A tryptophan on a strand of the YopE regulator from Pandoraea marked the site addressed here, a hydrophobic surface that extended to a leucine and a phenylalanine on a nearby helical stretch. The binder was a 67-residue minibinder with three helices and a tail. All structures and binding effects described here were computed, and none was measured.

Target sequence: MATQFEKVTVDLWRSLGLDVPEPVDGILSLQVSEQVIHVVEQPQDSLVMFGRIERMADHEIDQVLQANLFVDDPLQPVGARLSSDGSWVLWNRQSLDRCEIASMQHQLEMLSANLERLNQG

Starting binder: DELERFFKDYAELRAAFASNREEVKRRLREDPEFRERVEKAMRIFADYLEREYGPEVFRGGRARFRR

## Round 1: R21E

R21E, in helix 2, increased predicted affinity and was kept. Glutamate still lay against target Phe70 but gave up arginine's salt bridge to target Asp72, so its own contacts did not explain the gain. New contacts elsewhere may have helped, including binder Phe17 against target Phe70 and a hydrogen bond from binder Arg14 to the target's Leu69 backbone.

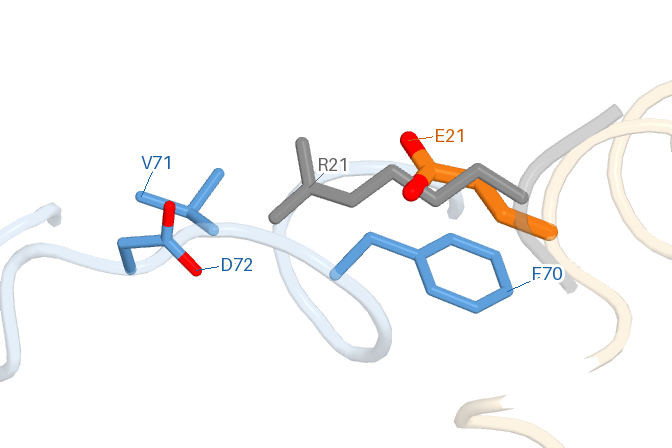
R21E beside target Phe70, Val71 and Asp72, with the old side chain gray, the new one orange and target residues blue. The close-ups each come from a single predicted structure, whose polar contacts are dashed; a bond that most other predictions lack is treated as absent in the text.

## Round 2: E50P

With E50P, predicted affinity decreased sharply. Binder Glu50 had touched target Leu82 and hydrogen-bonded to target Ser84, whereas the variant could not be placed reliably. Proline lacks a backbone amide hydrogen and probably disrupted helix 3.

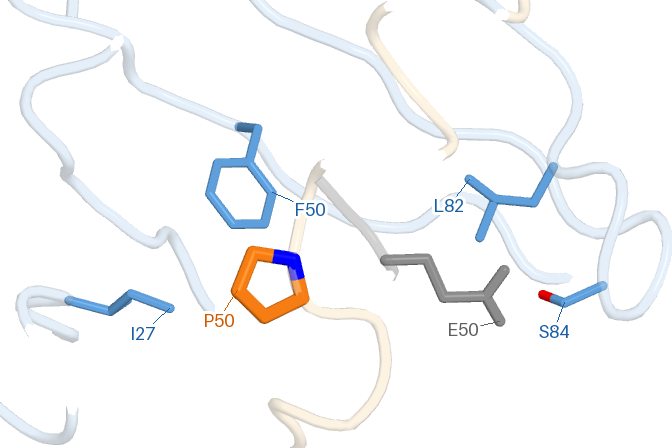
E50P with target Ile27, Phe50, Leu82 and Ser84.

## Round 3: L49Y

L49Y brought a large decrease in predicted affinity. The helix 3 leucine had rested on target Phe50, and no dependable binding arrangement emerged with tyrosine. Its longer, hydroxyl-tipped ring may not have fitted that hydrophobic space.

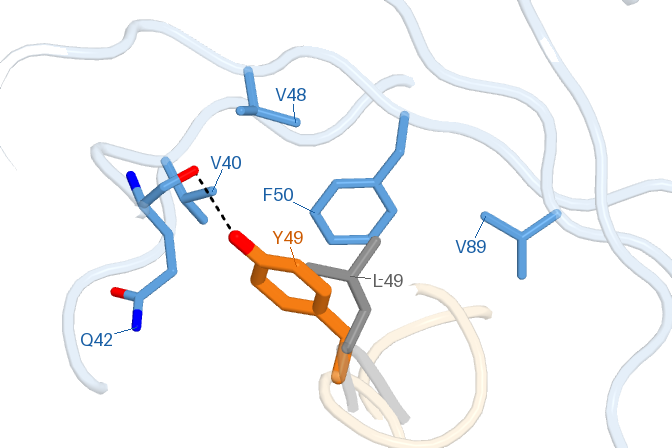
L49Y with target Gln42, Val48 and Phe50.

## Round 4: L3D and F17S

Together, L3D and F17S greatly decreased predicted affinity. In helix 1, aspartate lost leucine's contact with target Pro43, while serine stayed against target Leu69 and Phe70 but offered far less nonpolar surface than phenylalanine. Either loss of hydrophobic cover could have been responsible.

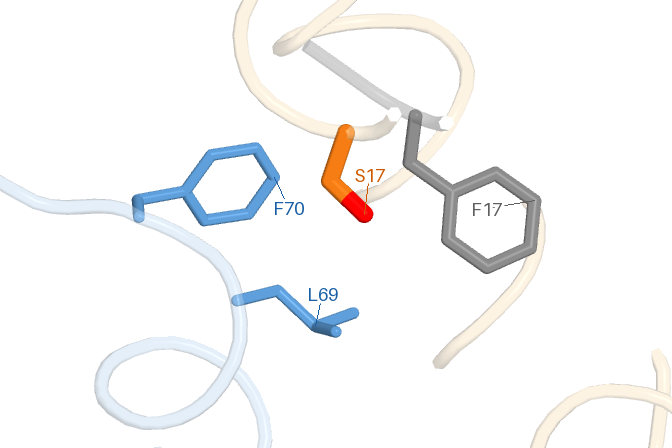
F17S beside target Leu69 and Phe70.

## Round 5: R14F and E21F

Pairing R14F with E21F decreased predicted affinity steeply and left the binder's placement uncertain. Binder Arg14 had hydrogen-bonded to the target backbone at Leu69 and Val71, which a phenylalanine side chain cannot do, and binder Glu21 had touched target Phe70. The two effects could not be separated.

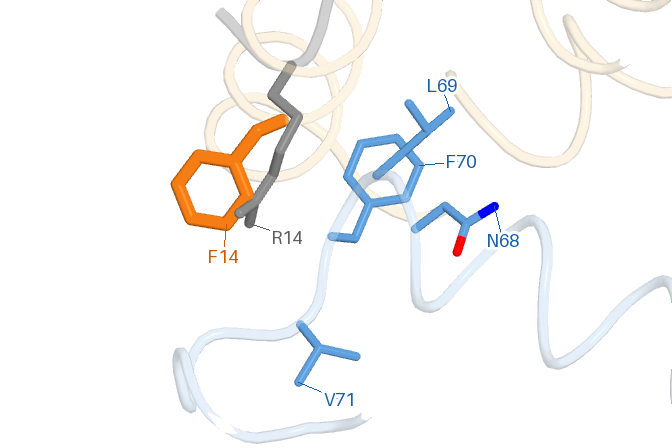
R14F, overlaid on the earlier design's pose, with target Asn68, Leu69, Phe70 and Val71.

## Round 6: A46M

Predicted affinity increased with A46M, which joined the working design. From helix 3, alanine had reached only target Val89, while methionine also reached target Ala80 and Trp91. Its flexible, nonpolar chain probably filled spare room over the strands. Binder Phe6 and Phe7 gained contact with target Trp91 too.

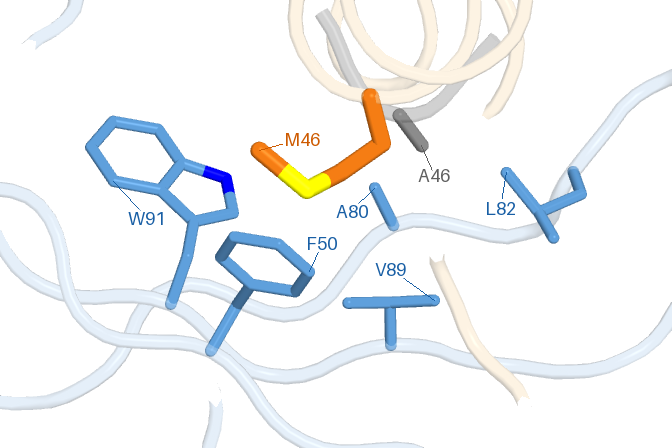
A46M with target Ala80, Val89 and Trp91.

## Round 7: D9S and M46A

D9S combined with M46A produced a large decrease in predicted affinity. Binder position 9 made no lasting target contact with either side chain, while alanine at 46 surrendered target Ala80 and Trp91. The reversal was the likelier cause, consistent with round 6.

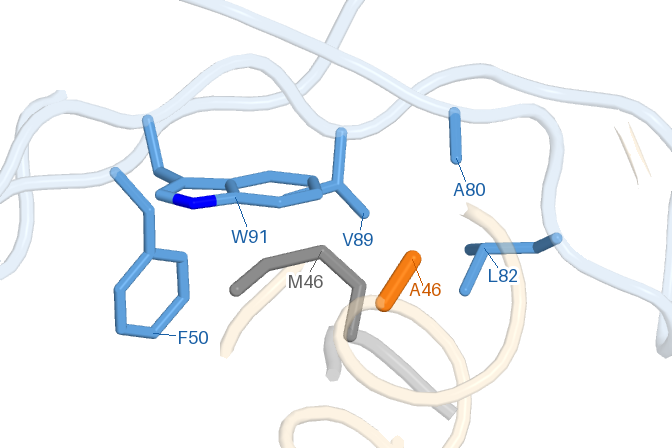
M46A with target Ala80, Val89 and Trp91.

## Round 8: R14E

R14E sharply decreased predicted affinity. In the working design, Arg14 donated hydrogen bonds to the target backbone at Asn68, Leu69 and Val71 and formed a salt bridge with target Asp72. Glutamate only grazed this stretch, probably because backbone carbonyls and a nearby acid suit a positive donor.

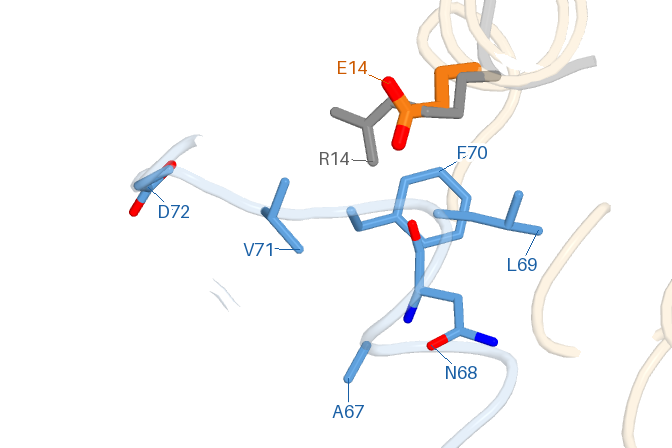
R14E with target Asn68, Leu69, Val71 and Asp72.

## Round 9: M46A and Y53F

After M46A and Y53F, predicted affinity decreased greatly. Binder position 46 again lost its reach. At the end of helix 3, Phe53 kept target Ile27 and Val40 but, lacking a hydroxyl, lost the hydrogen bond to target Gln42. The cost of that bond alone remained unknown.

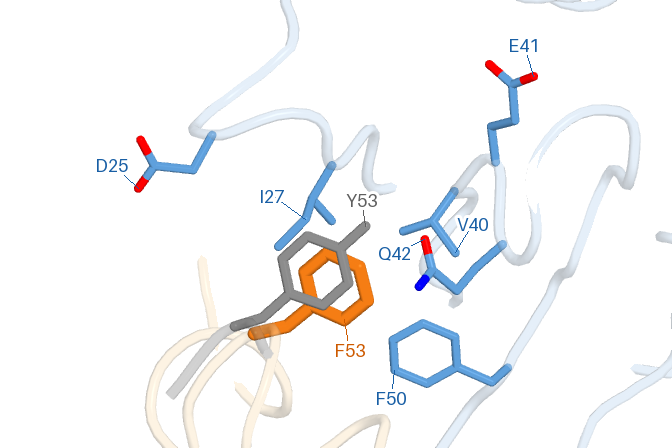
Y53F with target Ile27, Val40 and Gln42.

## Round 10: E21R and R64E

E21R with R64E led to a steep decrease in predicted affinity. Binder Arg21 regained its salt bridge to target Asp72, but this undid the favorable substitution of round 1. In the tail, Glu64 lost arginine's hydrogen bond to target Gln31 and sat near target Glu22, where like charges may have added a penalty.

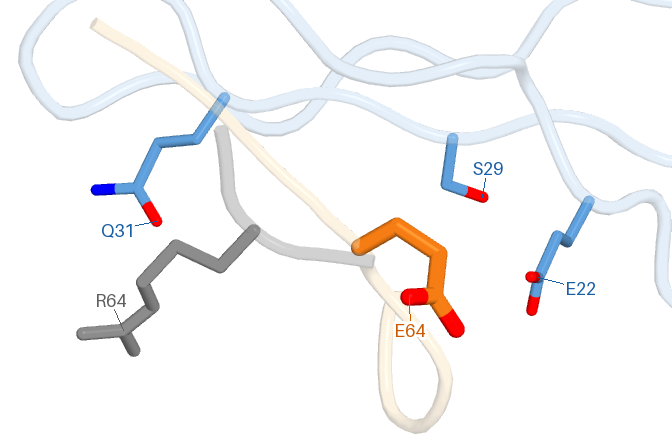
R64E with target Glu22, Ser29 and Gln31.

## Round 11: L28Q

L28Q decreased predicted affinity by a wide margin. The helix 2 leucine had nestled against target Leu65 and Gln66, whereas glutamine merely brushed target Leu65 and Leu69. A polar amide was probably a poor partner for these leucines.

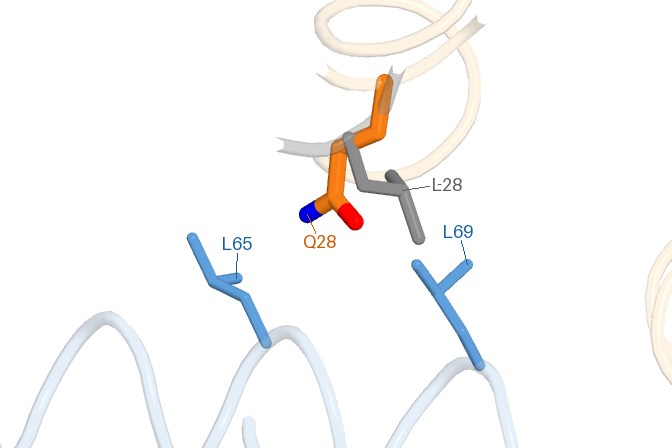
L28Q, with the old binder overlaid on the new pose, beside target Leu65 and Leu69.

## Round 12: R14K and R43S

R14K and R43S together increased predicted affinity, and both were carried forward. Binder Lys14 kept contact with target Leu69 and a hydrogen bond to the target's Val71 backbone, but lost arginine's other polar links. Binder Ser43 gave up a hydrogen bond to the backbone of target Arg81 while removing a positive charge beside that residue. Relief of repulsion was a plausible reason, though neither substitution was tested alone.

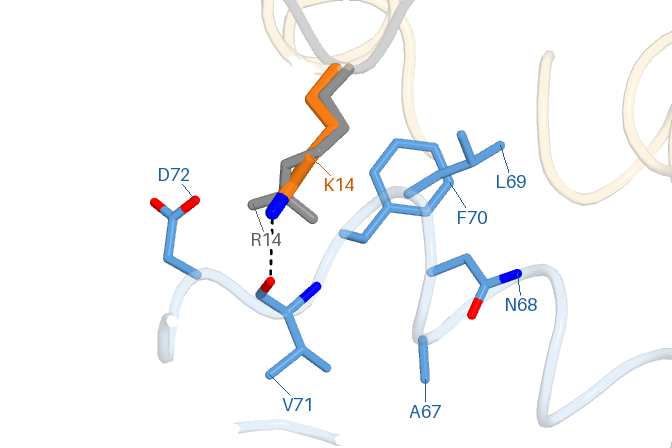
R14K with target Asn68, Leu69, Val71 and Asp72.

## Round 13: E21W

With E21W came a large decrease in predicted affinity. Tryptophan lay against target Phe70 as glutamate had, and binder Tyr10 lost its packing against target Asn68. These modest shifts did not explain the size of the drop.

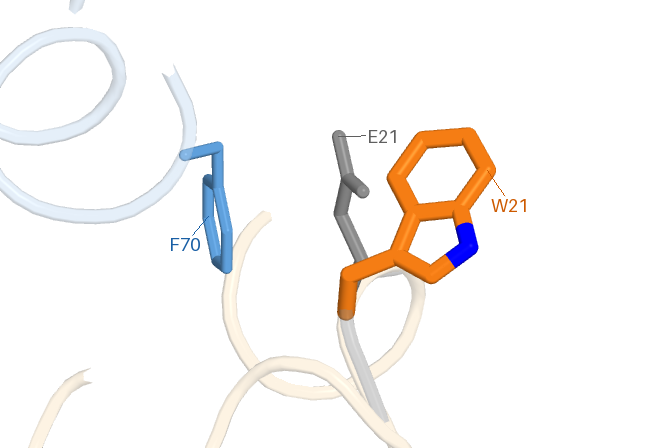
E21W beside target Phe70.

## Round 14: D47S

D47S decreased predicted affinity. From helix 3, aspartate had hydrogen-bonded to both the backbone and side chain of target Ser83. Serine hardly reached it, presumably being too short to replace the carboxylate.

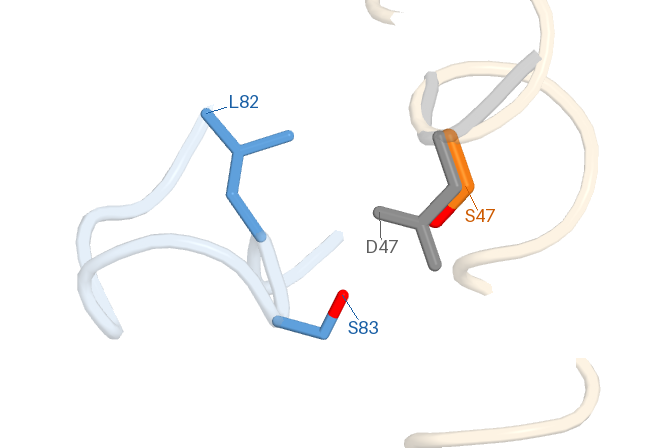
D47S with target Leu82 and Ser83.

## Round 15: A18F

Under A18F, predicted affinity decreased. The helix 1 alanine had no persistent target contact, and the new ring only skimmed target Phe70. Binder Lys14 lost its bond to the target's Val71 backbone, suggesting that the bulk disturbed a neighbor for little return.

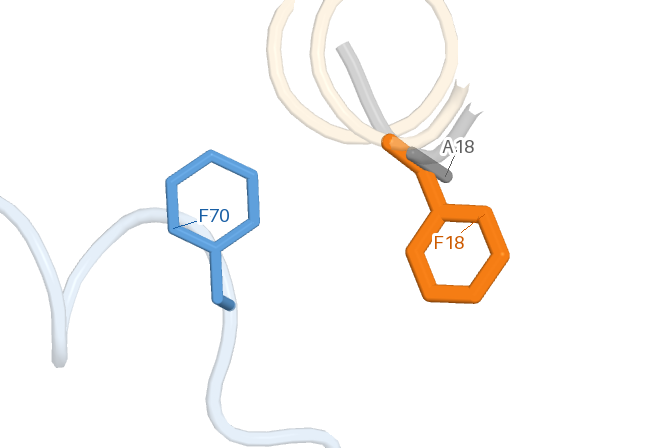
A18F beside target Phe70.

## Round 16: K25W

K25W resulted in a decrease in predicted affinity. The helix 2 lysine had spanned target Gln66 and Phe70, while tryptophan covered target Asp62, Leu65 and Gln66. Binder Leu28 lost target Leu65, so the ring may have displaced useful packing.

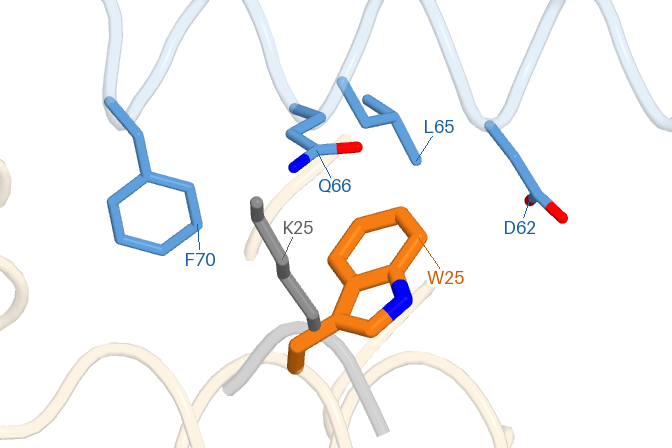
K25W with target Asp62, Leu65, Gln66 and Phe70.

## Round 17: Y10H and R62F

Y10H plus R62F strongly decreased predicted affinity. In helix 1, histidine kept the hydrogen bond to the target's Asn68 backbone and contact with target Val78, but no longer packed against Asn68. In the tail, position 62 moved from grazing target Ser29 to resting on target Val24. The contacts did not show which substitution mattered more.

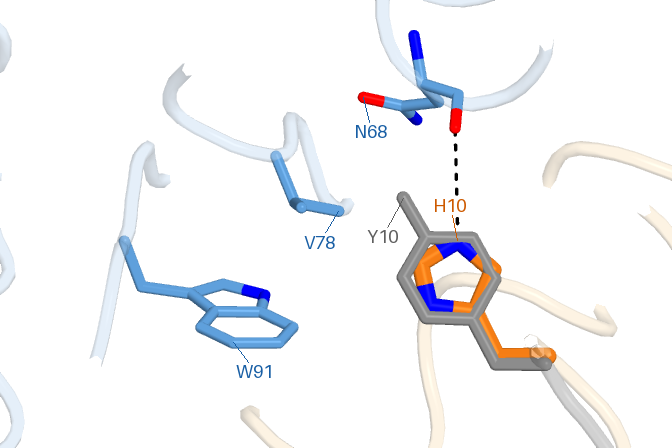
Y10H with target Asn68, Val78 and Trp91.

## The resulting design

The best design came from round 12 and carried R14K, R21E, R43S and A46M. Its predicted affinity was far above that of the starting binder, and its interface was modelled with confidence.

Final binder: DELERFFKDYAELKAAFASNEEEVKRRLREDPEFRERVEKAMSIFMDYLEREYGPEVFRGGRARFRR

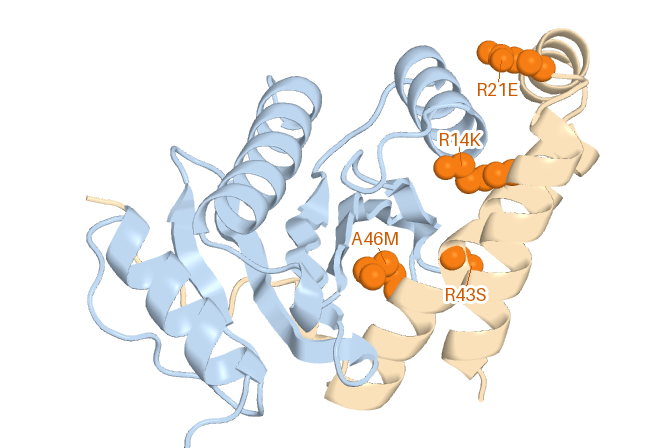
The whole final complex, with the target pale blue, the binder pale orange and side chains that differ from the start as orange spheres.

## What the target wanted

The predictions favored well-fitted nonpolar side chains over the target's strands: methionine at binder position 46 against target Ala80, Val89 and Trp91, and leucine at 49 against target Phe50. On the target's helical patch of Leu65, Leu69 and Phe70, they favored binder Leu28. Paired substitutions gave weaker support for retaining binder Leu3, Tyr10, Phe17 and Tyr53.

Among polar binder positions, they favored a positive hydrogen-bond donor at 14 for the target backbone around Val71, aspartate at 47 for target Ser83, glutamate over arginine or tryptophan at 21, and possibly a small neutral residue at 43 beside target Arg81. They argued against proline at 50 in helix 3, an acid at 14, a polar replacement at 28, and bulky aromatics at 18, 21, 25 or 49.